Student: The target is an acetyltransferase from Bacillales: MIIRKAIPTDAERLIVLMKHVEESKHMLYEPGERQTTSEQLEKRLTSSSEETVVFVAEEQTDLIGYLFAIGDTVKRKQHSVYLVIGVHQHCRAKGTGTQLLRAVETWAIDKMLHRIELTVLEKNTAAIALYKKMGFIVEGVKRDSICMDGEYANELYMAKLLKHASIQ

The starting nanobody, numbered sequentially, is: QVQLQESGGGLVQAGGSLRLSCAASGSTSNINDMDWDRQAPGKQRELVATITRSGYTIYADSVKGRFTISRDNAKNTVYLQMNSLKPEDTAVYYCNARSYGESGSTERYWGQGTQVTVSS

Predicted complex (target, then binder):
Amino acid sequence: MIIRKAIPTDAERLIVLMKHVEESKHMLYEPGERQTTSEQLEKRLTSSSEETVVFVAEEQTDLIGYLFAIGDTVKRKQHSVYLVIGVHQHCRAKGTGTQLLRAVETWAIDKMLHRIELTVLEKNTAAIALYKKMGFIVEGVKRDSICMDGEYANELYMAKLLKHASIQ
Amino acid sequence: QVQLQESGGGLVQAGGSLRLSCAASGSTSNINDMDWDRQAPGKQRELVATITRSGYTIYADSVKGRFTISRDNAKNTVYLQMNSLKPEDTAVYYCNARSYGESGSTERYWGQGTQVTVSS
Repeated sequence: MIIRKAIPTDAERLIVLMKHVEESKHMLYEPGERQTTSEQLEKRLTSSSEETVVFVAEEQTDLIGYLFAIGDTVKRKQHSVYLVIGVHQHCRAKGTGTQLLRAVETWAIDKMLHRIELTVLEKNTAAIALYKKMGFIVEGVKRDSICMDGEYANELYMAKLLKHASIQ
Repeated sequence: QVQLQESGGGLVQAGGSLRLSCAASGSTSNINDMDWDRQAPGKQRELVATITRSGYTIYADSVKGRFTISRDNAKNTVYLQMNSLKPEDTAVYYCNARSYGESGSTERYWGQGTQVTVSS
């Protein structure tokens, strides 16, 4: 398994993977809701030079995970990035999420960022356990922020504050 | 620095109950989440329950309805009430705490663990 930055030619395979991950019902989009085309994603990947990075996990010729780190253009928030993570359901036991989170943490430290943050469904206890293992703290509850299967669900706000090494 | 000390483990028959305690000492003013994790022989460590500073609780599916996490912020102590225990609950139970450390980064502290054994 190789962790690398996404390139524009990954767009088609990445869209397929994102739609697969959404079938878990743990992502923002319901299965089948995503309308993003590969051309649209290709354009995003081509122009993503500022506050955003996309990592992919690749095994042989398959994409098995992704992580979007999305920065903010507002000066008061430029120390922080928001994460969106997805892993193929058959690859969850391979440490794919752990390696993606390590890659973004390294990238964020190199960029002198202070904070990485995300939201996660309260019911997604496997993801919560992963984020806690990686050192994230629950900062709050976003109550009734998602409606799914006719019921309201909570999201958790989670974040990690980064430690920078001394100058050598 | 934060030190964590677990207590309350032991041997209990299936269907029984135990209450674990974890006392925090040292630089406790910045403690945020406090968790119970467990590790059975030959298995990976897993999250059992977490409680936030404000008292919000999250449980693993395998223990919902049977286990209750609580905390006393004045005593810097977290508890795990374990009811309707099953043999598969046999494990070493670890307390851990997360804080925004003195340097402003997120820090994590672990206790040494307490053994829980549930006999059939």

Tutor: Every structure and binding outcome here comes from prediction, with nothing measured.

Student: The binder's Y100, in CDR3, rests against target I137 and L161 and hydrogen-bonds to E139. Is Y100L an improvement?

Tutor: No, it's a predicted step backward. No reliable pose emerges, so I can only suspect that leucine lacks the ring's reach.

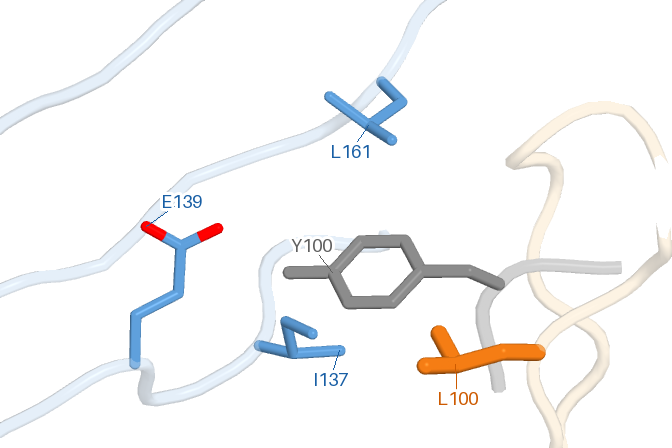
Y100L near target I137, E139 and L161, with the old side chain gray, the new one orange and target residues blue. Throughout, dashed lines are the polar contacts of just the one model drawn; the description keeps to bonds found in a majority of the models.

Student: CDR3's R108 hydrogen-bonds to the backbone of target K132 and K133. In what direction, if any, would R108N move binding?

Tutor: Sharply upward in the prediction, making this the current lead. Asparagine keeps those bonds and adds contact with target G135. Removing a positive charge beside two lysines probably helps.

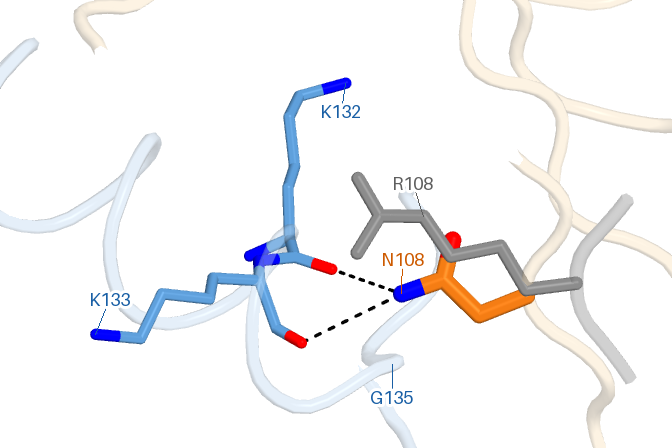
R108N with target K132, K133 and G135.

Student: CDR3's G104 only grazes target H114 and L161. Is G104Y likely to reinforce the interaction?

Tutor: No, it's expected to undermine it. Tyrosine grazes the same residues, so the contacts don't explain the loss.

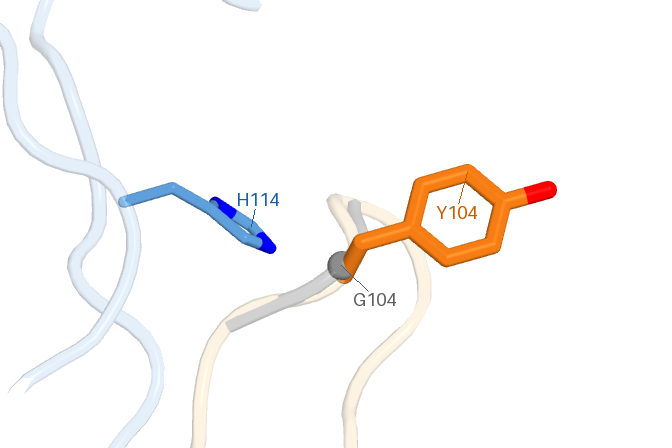
G104Y beside target H114.

Student: CDR1's D33 touches target I137 and V138, bonding to the latter's backbone. CDR2's Y59 brushes target T125. CDR3's R98 lies against target K132, G135 and I137 and bonds to F136's backbone. What impact do D33T, Y59Q and R98K have together?

Tutor: Predicted binding strength decreases greatly. T33 and K98 lack those backbone bonds, K98 still puts positive charge near target K132, and Q59 stays peripheral. The lost bonds may matter, but no swap is isolated.

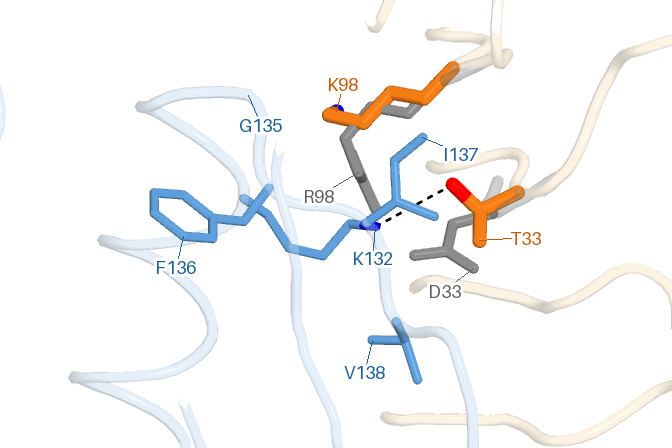
R98K and D33T with target K132, G135, F136, I137 and V138.

Student: CDR1's D35 forms a salt bridge with target K132, and the binder's Y100 meets target I137, E139 and L161. CDR3's T106 touches target I137, K160 and L161, bonding to the backbone at G135 and L161. Would combining D35N, Y100F and T106I impair recognition?

Tutor: Yes, modelled recognition suffers badly, with no dependable pose. Each swap removes a charge or hydroxyl used at the interface, so any could contribute.

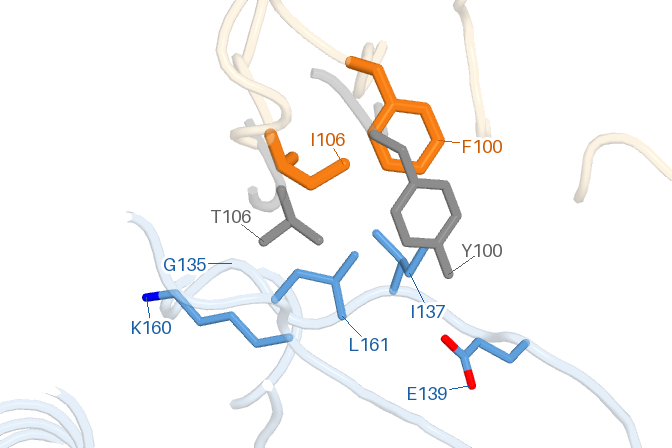
T106I and Y100F with target G135, I137, E139, K160 and L161.

Student: CDR3's S105 sits against target K163. Does S105V favour or disfavour binding?

Tutor: It disfavours predicted binding. Valine adds contact with target L162, but the binder's T106 loses its bond to target G135 and its packing against L161. The branched side chain may shift the loop.

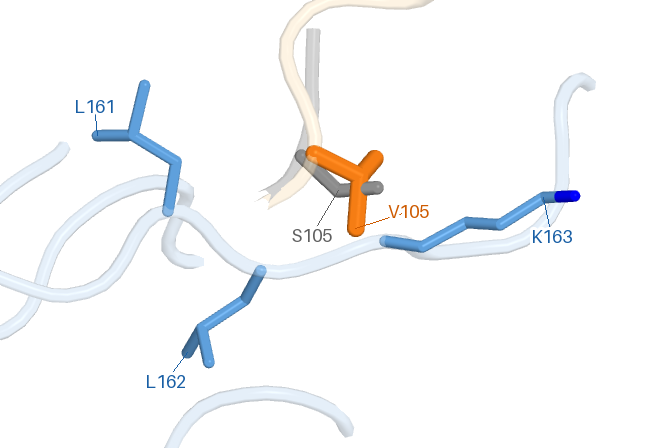
S105V with target L161, L162 and K163.

Student: The binder's R98 holds its charge near target K132 while contacting G135, F136 and I137. Is R98Y an improvement over the current lead?

Tutor: Yes, a predicted improvement, and it carries forward with R108N. Tyrosine lies against target K132, G135 and I137 and hydrogen-bonds to K132's backbone. It probably preserves arginine's reach without the repulsion.

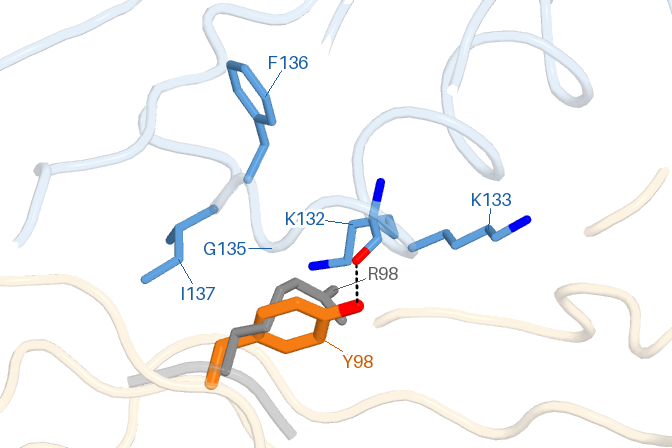
R98Y with target K132, K133, G135, F136 and I137.

Student: Given that packing and backbone bond from the binder's Y98, which way would Y98I move binding?

Tutor: Downward, by prediction. Isoleucine still touches target K132 and I137, but loses G135 and the hydrogen bond, suggesting that hydrophobic contact alone falls short.

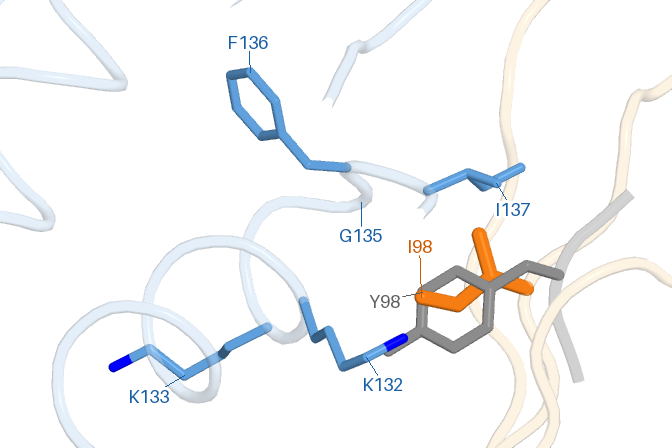
Y98I with target K132, K133, G135, F136 and I137.

Student: Is replacing that same tyrosine through Y98N likely to reinforce the interaction?

Tutor: No, the computed interaction weakens. Asparagine bonds to the backbone of target K132 and F136 but packs only against I137. Hydrogen bonds apparently can't replace the ring's coverage.

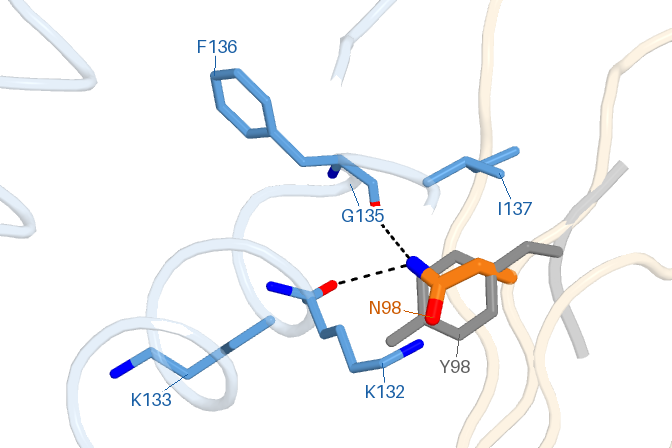
Y98N with target K132, K133, G135, F136 and I137.

Student: The binder's D33 now forms a salt bridge with target K132, touches I137 and bonds to V138's backbone. In CDR2, Y56 bonds to target E122 and touches V141, while the binder's I58 meets target L156. What is the impact of D33G, Y56F and I58Q in one round?

Tutor: Predicted binding strength drops steeply, leaving no trustworthy pose. Losing the carboxylate, the hydroxyl or the hydrophobic contact could each play a part.

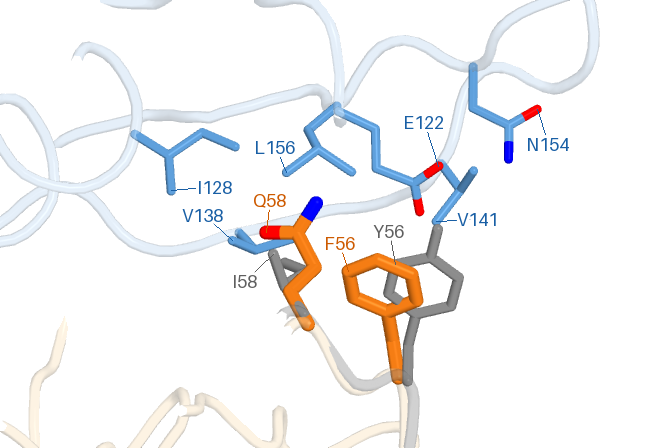
Y56F and I58Q laid onto the earlier pose, with target E122, I128, V138, V141, N154 and L156.

Student: Take the binder's D33 alone, with those links to target K132, I137 and V138. Is it true that D33F would impair recognition?

Tutor: True, and severely in the model, which finds no convincing pose. Phenylalanine can make neither side-chain polar link, and its bulk may crowd the site.

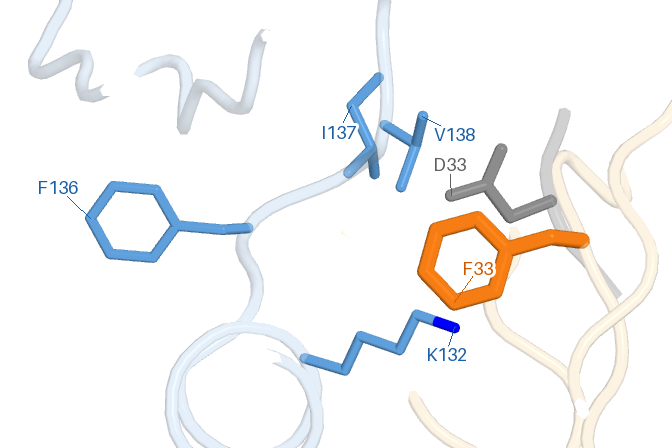
D33F with target K132, F136, I137 and V138.

Student: The binder's Y98 spans target K132, G135 and I137. Does Y98T favour or disfavour binding?

Tutor: It strongly disfavours modelled binding. Threonine retains only target I137, and seems too short to supply either the wider packing or a backbone bond.

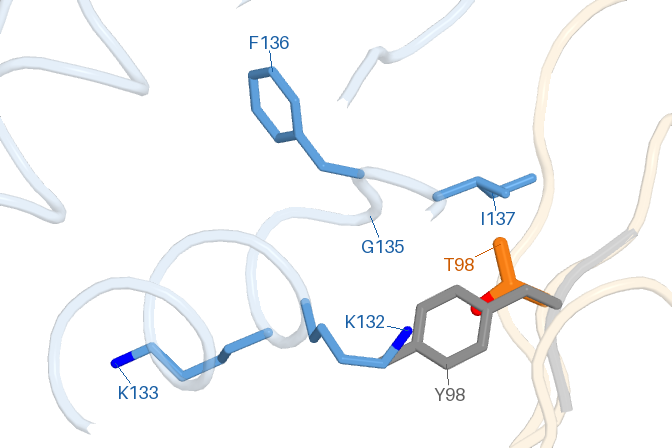
Y98T with target K132, K133, G135, F136 and I137.

Student: The binder's I58 touches target L156, its S99 skims target I137, and its N108 now only brushes target K132. Do I58V, S99R and N108L together improve on the current lead?

Tutor: Yes, the prediction improves, and all three carry forward. V58 meets target I128, R99 has no steady target contact, and L108 skims target K132, K133 and G135. The binder's T50 also gains contact with target K132. Packing may be better overall, but no single swap earns the credit.

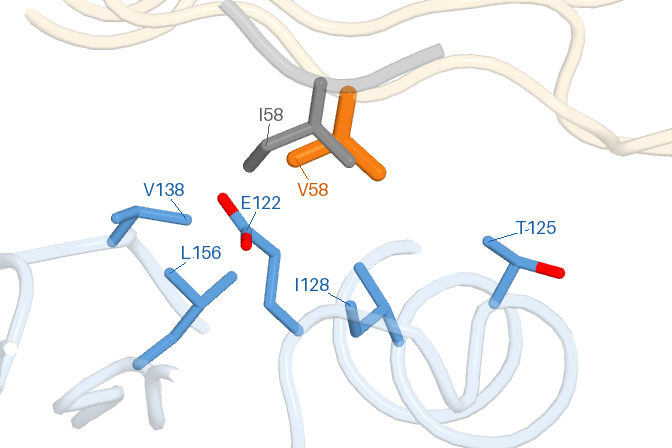
I58V with target E122, T125, I128, V138 and L156.

Student: The binder's G104 still hardly reaches target H114 and L161. Where would G104R move binding?

Tutor: Predicted binding stays about level, so the current lead stands. Arginine is just as marginal there, probably leaving its charge little to do.

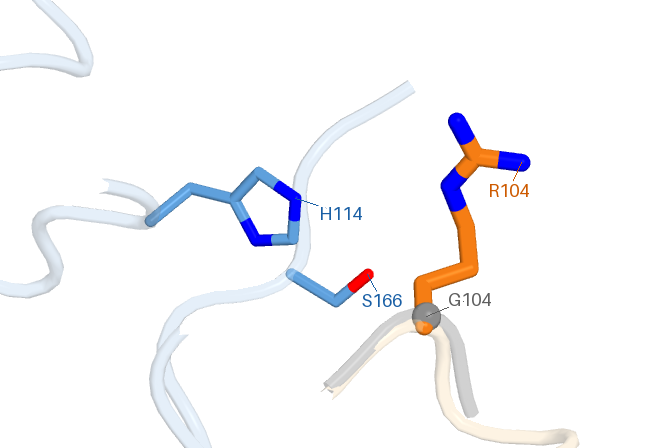
G104R with target H114 and S166.

Student: The binder's N32, T50 and S105, one in each CDR, touch target I137, K132 and K163 respectively. Are N32Y, T50S and S105K together likely to reinforce the interaction?

Tutor: No, they're expected to undermine it badly, and the pose is uncertain. Lysine beside target K163 might be repelled, but the other swaps could matter as much.

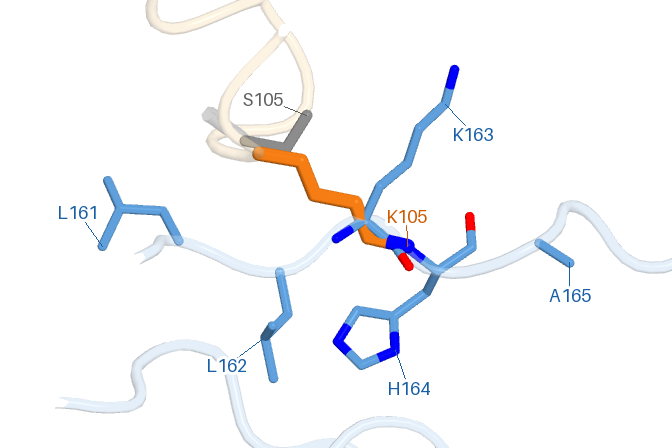
S105K laid onto the earlier pose, with target L161, L162, K163, H164 and A165.

Student: The binder's D33 engages target K132, I137 and V138, its G104 grazes target H114 and L161, and its S105 meets target K163. What impact do D33L, G104A and S105N have?

Tutor: Computed binding strength decreases greatly, with no reliable pose. Losing the aspartate is a plausible cause given D33F, though this round doesn't isolate it.

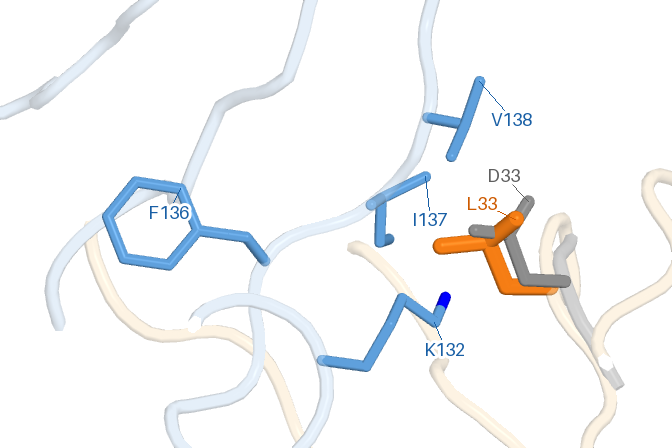
D33L laid onto the earlier pose, with target K132, F136, I137 and V138.

Student: With the binder's G104 at the fringe of target H114 and L161, would G104H impair recognition?

Tutor: No, predicted recognition holds roughly steady, and glycine stays. Histidine makes the same faint contacts, apparently too slight to help.

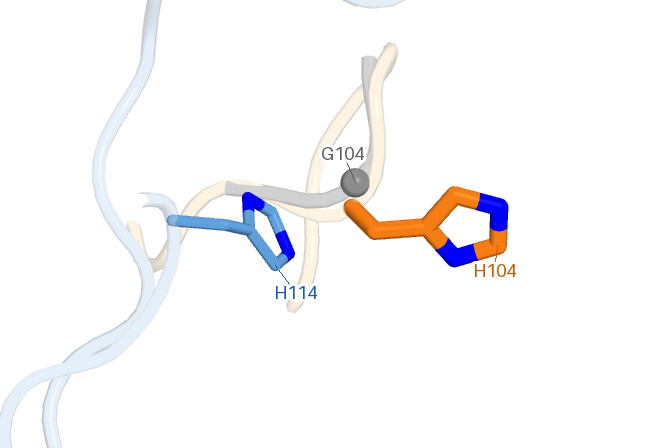
G104H beside target H114.

Student: The binder's V58 rests against target I128. Does V58H favour or disfavour binding?

Tutor: Neither, by prediction, so valine stays. Histidine keeps target I128 and adds E122. The binder's Y56 gains target V138 while its T50 loses target K132, so the changes may cancel.

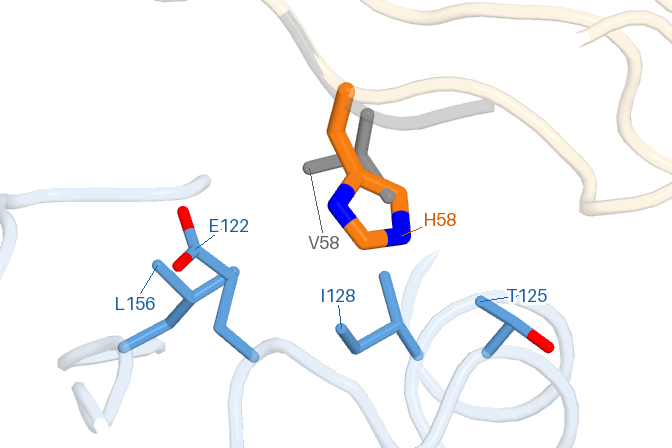
V58H with target E122, T125, I128 and L156.

Student: Which design comes out best overall?

Tutor: The one carrying I58V, R98Y, S99R and R108L, the last by way of asparagine. It has a confidently modelled interface and is predicted to bind far better than the start: QVQLQESGGGLVQAGGSLRLSCAASGSTSNINDMDWDRQAPGKQRELVATITRSGYTVYADSVKGRFTISRDNAKNTVYLQMNSLKPEDTAVYYCNAYRYGESGSTELYWGQGTQVTVSS

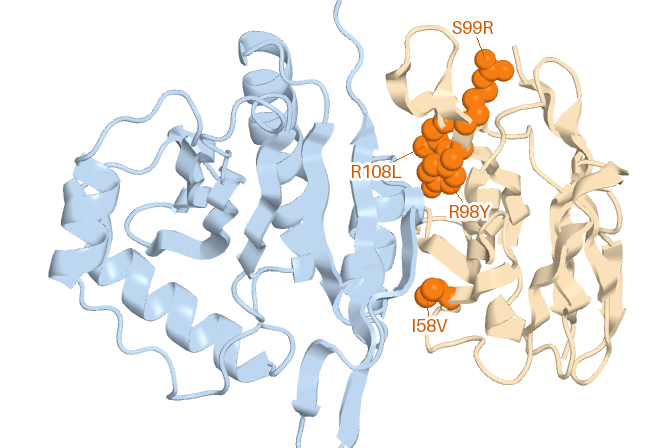
The final complex, with the target pale blue, the binder pale orange and side chains that differ from the start as orange spheres.

Student: What does this target want from a binder?

Tutor: The predictions favour a binder centred on target K132 and the strand around I137. The binder's D33 and D35 pair their negative charges with that lysine, though only D33 is tested alone. At binder position 98, tyrosine does best, combining broad packing with a backbone hydrogen bond. Position 108 appears to prefer a neutral side chain.

Toward target L161 and K163, the predictions favour keeping the binder's aromatic Y100 and small S105, with T106 pairing backbone to backbone. On the other flank, the binder's Y56 bonds to target E122, and position 58 accepts valine or histidine. Enlarging the binder's G104 brings no predicted gain.

The things to avoid in the binder are positive charge at 98 or 108, short side chains at 98, leucine at 100, tyrosine at 104, valine at 105 and losing the aspartate at 33.